# A nanobody against a Bdellovibrionales BolA/IbaG protein

The surface covered by this nanobody combines a helical face, a short loop and the adjoining strands of a BolA/IbaG family iron-sulfur metabolism protein from Bdellovibrionales. It mixes hydrocarbon side chains with charged groups and accessible backbone. The nanobody meets it with all three CDR loops and part of its framework. Every structure and outcome described here is a computed prediction, and no binding has been measured.

Target sequence: MPENKNLFPEITDLGYNACSMTAEEMEKRLKATYPQSTVAVIDSRGDQHHFEIRIKAPELETKTLIERHQEIMSVFDKELKSGEIHALSIKTL

Starting nanobody: EVQLVESGGGLVQAGGSLRLSCVASGIGANLKFMAWYRQPPGNERDWVATIYEDVANYADSVKGRFTVSRDNAKNTLYLQMNSLEPEDTATYYCWDLLRDIWGQGTLVTVSS

A model of the two together, with the target as the first chain:
Amino acid sequence: MPENKNLFPEITDLGYNACSMTAEEMEKRLKATYPQSTVAVIDSRGDQHHFEIRIKAPELETKTLIERHQEIMSVFDKELKSGEIHALSIKTL
Amino acid sequence: EVQLVESGGGLVQAGGSLRLSCVASGIGANLKFMAWYRQPPGNERDWVATIYEDVANYADSVKGRFTVSRDNAKNTLYLQMNSLEPEDTATYYCWDLLRDIWGQGTLVTVSS
Repeated sequence: MPENKNLFPEITDLGYNACSMTAEEMEKRLKATYPQSTVAVIDSRGDQHHFEIRIKAPELETKTLIERHQEIMSVFDKELKSGEIHALSIKTL
Repeated sequence: EVQLVESGGGLVQAGGSLRLSCVASGIGANLKFMAWYRQPPGNERDWVATIYEDVANYADSVKGRFTVSRDNAKNTLYLQMNSLEPEDTATYYCWDLLRDIWGQGTLVTVSS
């Protein structure tokens, strides 16, 4: 069965009800994208909008800083465009 | 090396307007992944707006009053601030999300 108990979800205030992305879900998506990675995602302000990503992955080690950051941001392209994520701070290890 | 320099801050009366500039210099500078933040006196930096490629998103407190724009020929990001309130008093920073580089900030003081 679909998970939708309400076929017409209410339009809600941005932030708390529209947020489908947590630090845990971001880690899962990053690990799925980079299966050999070590990933930690921190909700750095406790607001579900600001995240710090710490990641080490073999696929990234041969890339420039700019290429690494752009690639990682694109994993969250939808959420950055919708405003669900306000900003990412990326640290590649 | 890319550097960001904010300007356009100053003292303005409530209800007034200011336009802030953030000039990016250096080889390879672009303005596709940028943000504006502000730090009120004695407080943490607050998110104001993010530009991700061609889409801008704004904090609820500034929607309808603040607008971001950019001039790629001048490597300059703008923040147009209208209907300013005393609560908008802060140091305003631009941030290049891609490069993780911040400007030094420009002070905006809104008097009642």

Residues are numbered sequentially along each chain, not by an antibody convention. Each candidate carries one or more swaps in the nanobody and is compared with the current lead, which at first is the starting design.

## CDR3 and the helical face

L98F is expected to hurt badly. In the starting design, the nanobody's Leu98 rests against Ile66, His69 and Gln70 of the target, and a hydrogen bond involving backbone links it to His69. With phenylalanine here, no reliable binding arrangement is predicted. Both side chains are hydrophobic, so the likely difficulty is shape: a broad, rigid ring may not fit where a branched leucine does.

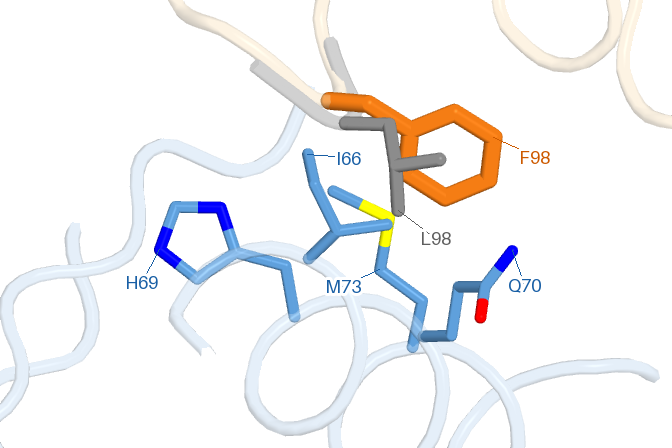
L98F beside Ile66, His69, Gln70 and Met73, with the old side chain in gray, the new one in orange and target residues in blue. Dashes in these pictures mark polar contacts in a single prediction; the text counts only contacts that most of the models share.

## CDR2 and the backbone around Lys81

The candidate T50N + V55Y + N57Y is also expected to hurt severely. In the current lead, CDR2 reads the target's main chain: Thr50 hydrogen-bonds to the backbone of His86, and Asn57 bonds to that of Lys81 while touching Gly83. Val55 leans on the same lysine. The variant has no dependable pose. Larger side chains could crowd this close approach, although no single swap can be blamed.

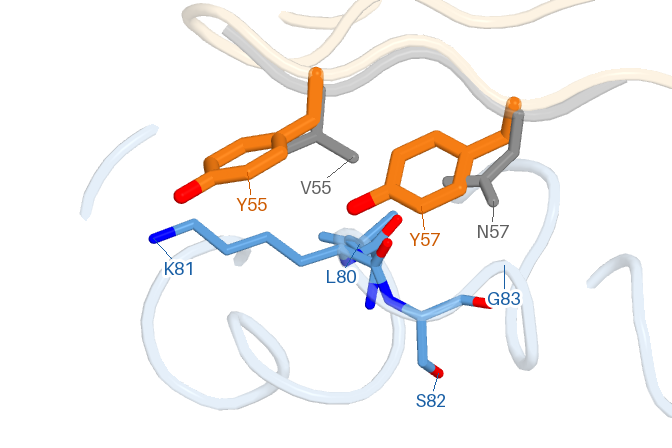
V55Y and N57Y, overlaid on the earlier pose, near the target's Leu80, Lys81, Ser82 and Gly83.

A large loss is expected from F33H + N57S. Phe33 in CDR1 lies against the target's Gln70 and Met73, and histidine offers them a smaller, more polar ring. Serine can form hydrogen bonds, but may be too short to reach the target backbone as Asn57 does. The predicted complex becomes uncertain, and either change could be responsible.

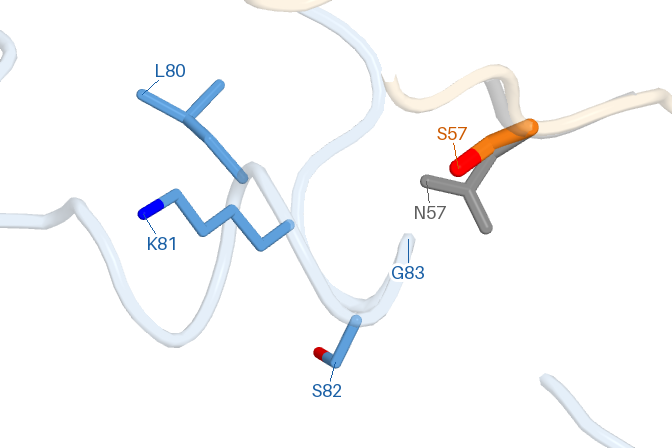
N57S, overlaid on the earlier pose, beside target residues Leu80 through Gly83.

V55I + N57S is expected to hurt greatly too, again leaving no convincing pose. Isoleucine adds just one carbon to the valine that touches the target's Lys81, while serine removes the amide that bonds to its backbone. Suspicion falls on N57S, which this candidate shares with the previous one, but it is never tested alone.

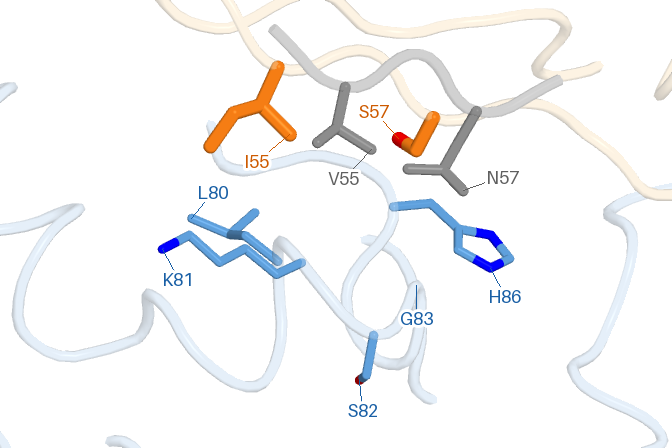
V55I and N57S with the target's Leu80, Lys81, Ser82, Gly83 and His86.

With T50R + Y52K, the expected harm is again large. The nanobody's Tyr52 lays its ring along the target's Asp77, Leu80 and Lys81 and hydrogen-bonds to Asp77. Lysine might seem a natural partner for that aspartate, but it lacks the flat packing surface, and arginine is far longer than the threonine that reaches the target's His86 backbone. No trustworthy pose emerges, and the starting design remains the current lead.

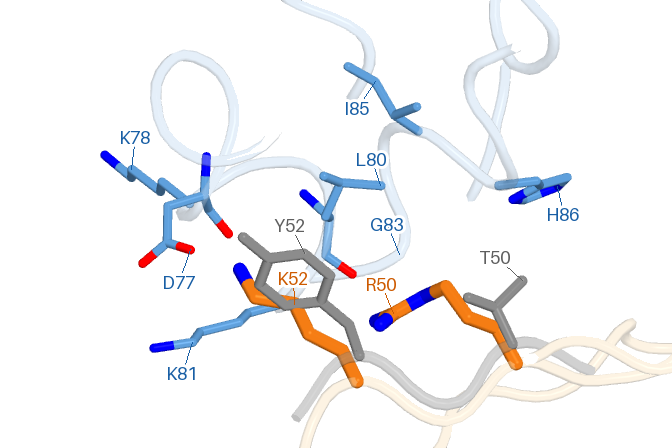
T50R and Y52K, overlaid on the earlier pose, near the target's Asp77, Leu80, Lys81 and His86.

## CDR1 and CDR3 around Gln70

K32Y is expected to help. The nanobody's Lys32 has no lasting contact with the target, whereas tyrosine settles against Gln70, and neighboring Phe33 gains a contact with the target's Leu80. An aromatic ring makes a good surface for a glutamine side chain to lie on, which plausibly explains the gain. This candidate becomes the current lead.

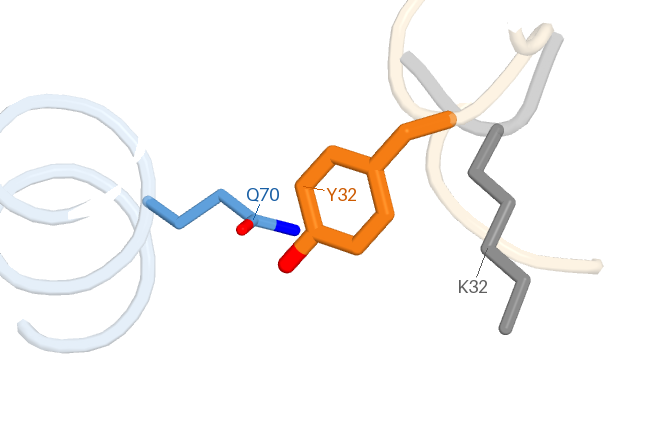
K32Y next to the target's Gln70.

R99L is expected to hurt. Arg99 only grazes the target's Ile66, and leucine does little more, brushing Leu65 and Ile66. The larger changes occur elsewhere. The nanobody's Tyr52 and Leu97 pick up the target's Met73, but Tyr32 loses Gln70, Phe33 loses Leu80 and Leu98 loses Ile66. A lightly engaged residue may thus influence how its neighbors sit, so Arg99 stays.

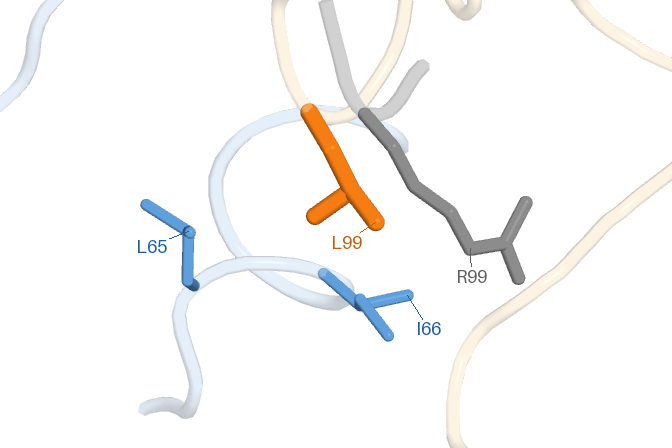
R99L beside the target's Leu65 and Ile66.

Y32L + Y52D + L98F is expected to hurt heavily, and the prediction settles on no clear pose. The swaps remove the ring against the target's Gln70, replace the hydrogen-bond partner of its Asp77 with a like charge, and disturb the leucine that now touches its Met73 as well. L98F was already damaging alone, so little can be concluded about the other two.

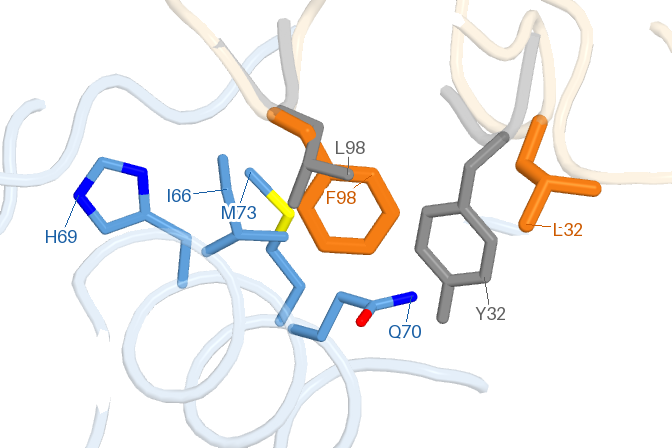
Y32L and L98F, overlaid on the earlier pose, with the target's Ile66, His69, Gln70 and Met73.

On its own, W95N is expected to hurt. The nanobody's Trp95 covers Ala87 on a target strand, and the much smaller asparagine makes no persistent contact. Framework residue Trp47 gains packing against the target's His50, but this apparently does not make up for the lost hydrophobic cover. The current lead keeps its tryptophan.

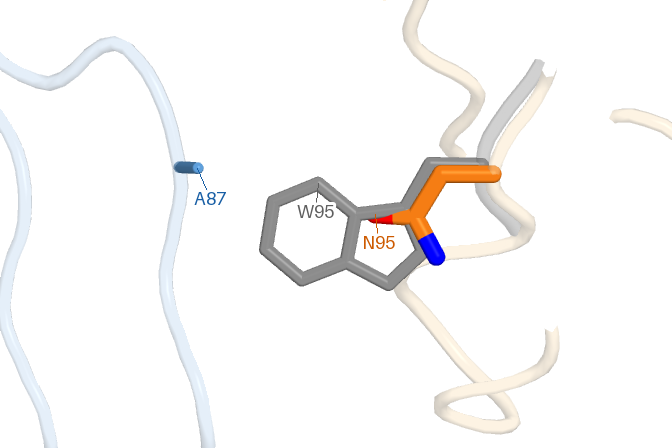
W95N near the target's Ala87.

## Asp77, Lys81 and the neighboring surface

The combination E53K + A56I + D100N is expected to help. The nanobody's Glu53 forms a salt bridge with the target's Lys81 but sits close to the negative Asp77. Lysine reverses the arrangement, pairing with Asp77 and lying near the positive Lys81. Position 56 has no steady contact before or after. Asp100, which paired with the target's Lys91 in the starting design, by now only skims Ser89 and Lys91, and asparagine gives up that touch.

The new salt bridge is the most visible explanation, though the swaps are not separated and the others could act indirectly. All three pass into the current lead.

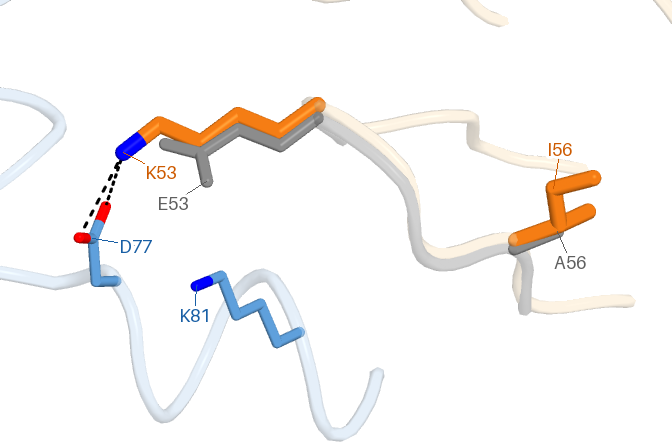
E53K and A56I with the target's Asp77 and Lys81.

N57G + L98M is expected to hurt sharply. Glycine deletes the side chain that bonds to the target's Lys81 backbone and touches Gly83. Methionine keeps position 98 hydrophobic, but puts a flexible, unbranched chain against the target's Ile66, His69, Gln70 and Met73. The binding mode can no longer be predicted with confidence, and the damage cannot be divided between the two sites.

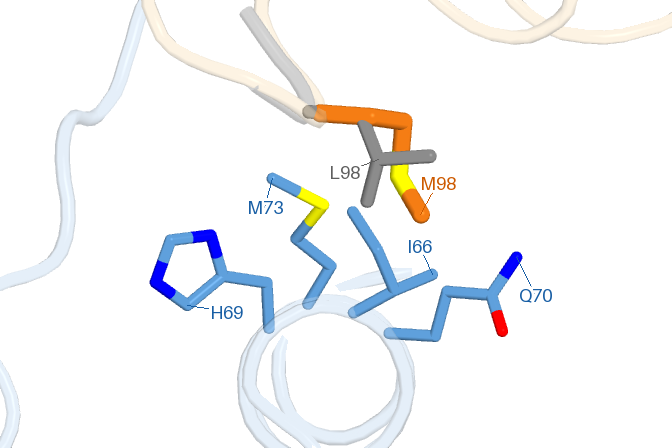
L98M, overlaid on the earlier pose, among the target's Ile66, His69, Gln70 and Met73.

Y32P + V55T is expected to hurt. Threonine, close to valine in shape, still rests on the target's Lys81, whereas proline loses the contact that Tyr32 makes with Gln70. Proline also restricts the backbone and might reshape CDR1. The contacts point toward position 32, although a cost from the more polar threonine cannot be excluded.

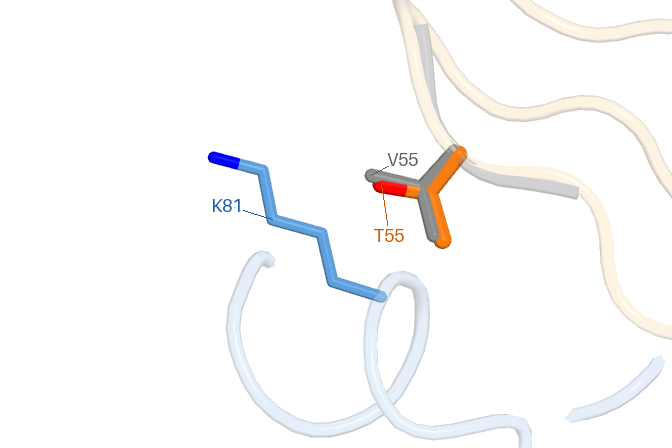
V55T beside the target's Lys81.

For N57D + L97F, the expectation is a steep loss, with no well-defined pose. Aspartate resembles asparagine in size but normally cannot donate a hydrogen bond, which would matter if the partner on the target's Lys81 is the backbone carbonyl. Phenylalanine adds bulk where the nanobody's Leu97 meets the target's Ala87. Either could disrupt the fit, and neither is kept.

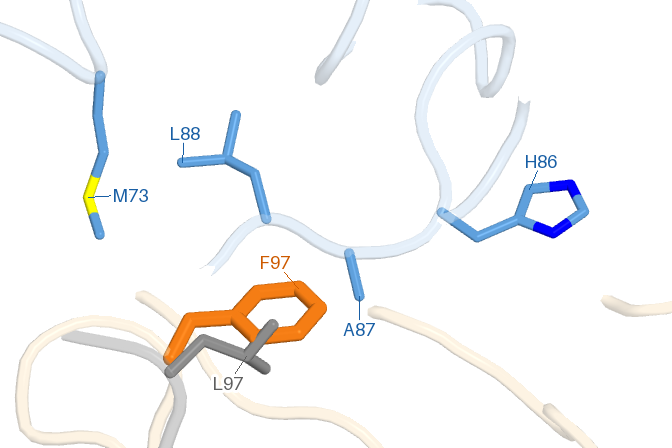
L97F, overlaid on the earlier pose, near the target's Met73, His86, Ala87 and Leu88.

## CDR1, Met73 and the helix toward Asp77

Y32F is expected to hurt. It removes only a hydroxyl group, yet the ring no longer stays against the target's Gln70. Aromatic character alone is apparently insufficient here. The hydroxyl may suit this polar edge or help orient the ring, but no hydrogen bond from Tyr32 to the target is seen, so the contacts leave the reason open.

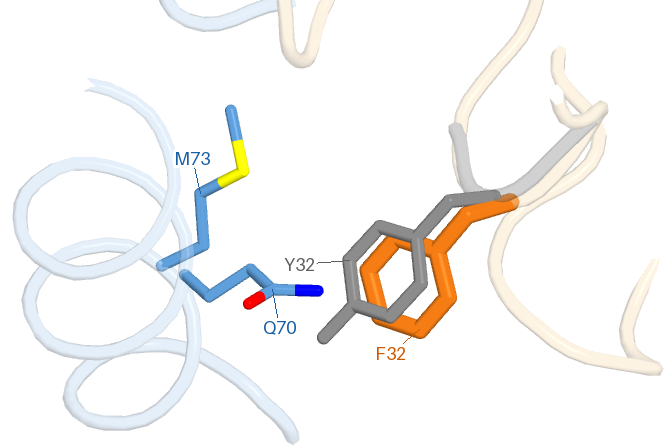
Y32F near the target's Gln70 and Met73.

Y32R + W95R is expected to hurt a great deal. It trades the rings lying on the target's Gln70 and Ala87 for long, positively charged side chains, and no credible pose results. Lost packing and a charge beside the nonpolar alanine are both plausible causes.

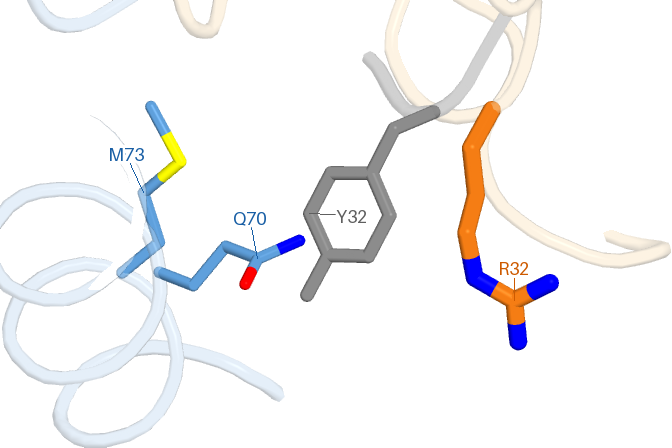
Y32R, overlaid on the earlier pose, beside the target's Gln70 and Met73.

F33Y + W95N is expected to help. In the current lead, Phe33 touches the target's Met73 and Leu80, while tyrosine lies against Gln70 and Met73. Asn95 again gives up the target's Ala87, and the nanobody's Trp47 again gains His50.

Since W95N alone was unfavorable earlier, it is tempting to credit the tyrosine, whose polar tip may suit the surroundings of the glutamine. However, F33Y is never tried alone, and the lead has changed at three other positions in between. The pair is carried forward together.

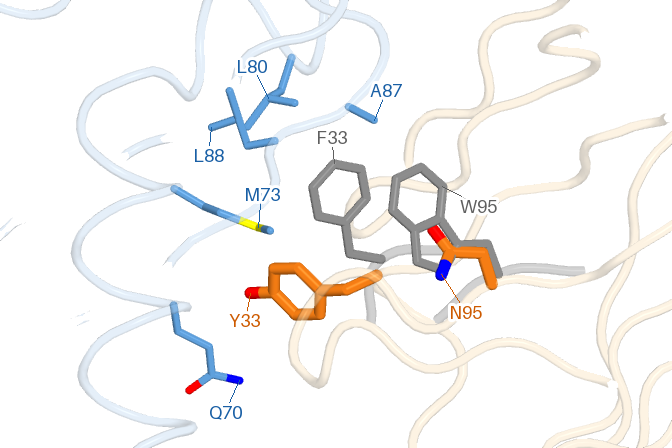
F33Y and W95N with the target's Gln70, Met73, Leu80, Ala87 and Leu88.

K53Y is expected to hurt substantially. The salt bridge from Lys53 to the target's Asp77 disappears, and tyrosine finds no stable contact to replace it. The nanobody's Tyr33 also shifts, leaving Gln70 to touch Leu80 and hydrogen-bond to the backbone of Leu88 on the target. Those additions evidently do not compensate. This single swap supports the inference that a positive charge at position 53 matters, and the lysine is retained.

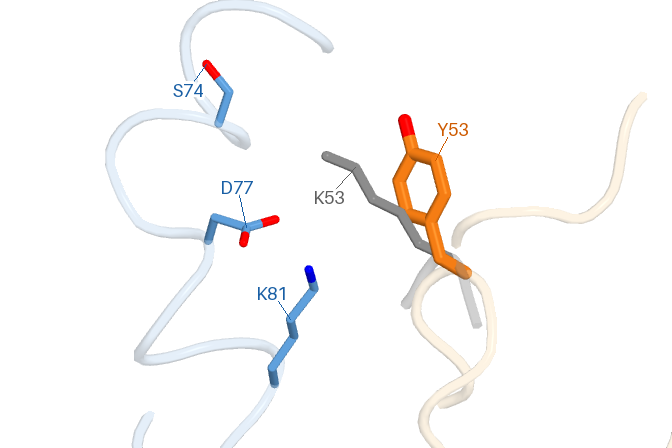
K53Y near the target's Ser74, Asp77 and Lys81.

## The interface as a whole

The best design carries K32Y + F33Y + E53K + A56I + W95N + D100N. It is predicted to be far better than the starting nanobody, and its interface is modelled with confidence.

Final nanobody: EVQLVESGGGLVQAGGSLRLSCVASGIGANLYYMAWYRQPPGNERDWVATIYKDVINYADSVKGRFTVSRDNAKNTLYLQMNSLEPEDTATYYCNDLLRNIWGQGTLVTVSS

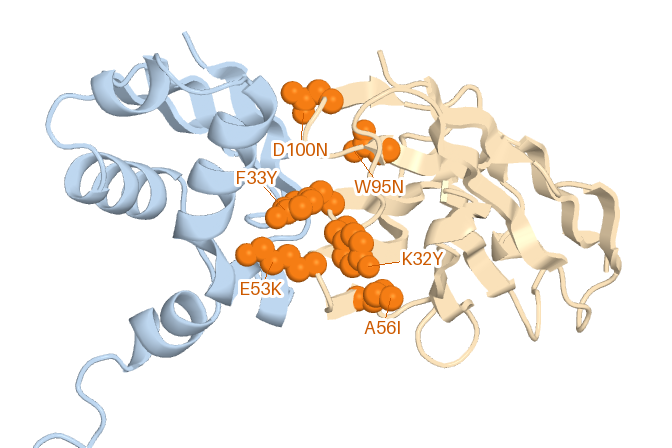
The whole final complex, with the target in pale blue, the nanobody in pale orange and side chains that differ from the start as orange spheres.

Against the target's Ile66, His69, Gln70 and Met73, the predictions favor leucine at nanobody position 98, with Arg99 beside it and Tyr33 covering Gln70 and Met73. Tyrosine is also preferred at 32, although its own contact with Gln70 is no longer evident in the final model. The value of Asn95 depends on context.

Farther along, the target's Asp77 is best served by a hydrogen bond from Tyr52 and a positive charge from Lys53, with Val55 resting on its Lys81. The target's backbone calls for compact polar partners: Thr50 at His86, and Asn57 at Leu80 and Lys81. Every candidate that alters either is expected to be much worse, though each carries other swaps too. The unchanged framework completes the site, with Tyr37 and Trp47 around the target's His50 and the nanobody's Arg45 bonded to the target's Arg45 through backbone.

The predictions argue against a ring at 98, leucine at 99, phenylalanine at 32 and giving up the positive charge at 53, and they counsel caution over added bulk or charge where CDR2 meets the target's main chain. They favor a closely fitted leucine, tyrosines along the partly polar helical face, a lysine for the aspartate and preserved hydrogen bonds to the backbone.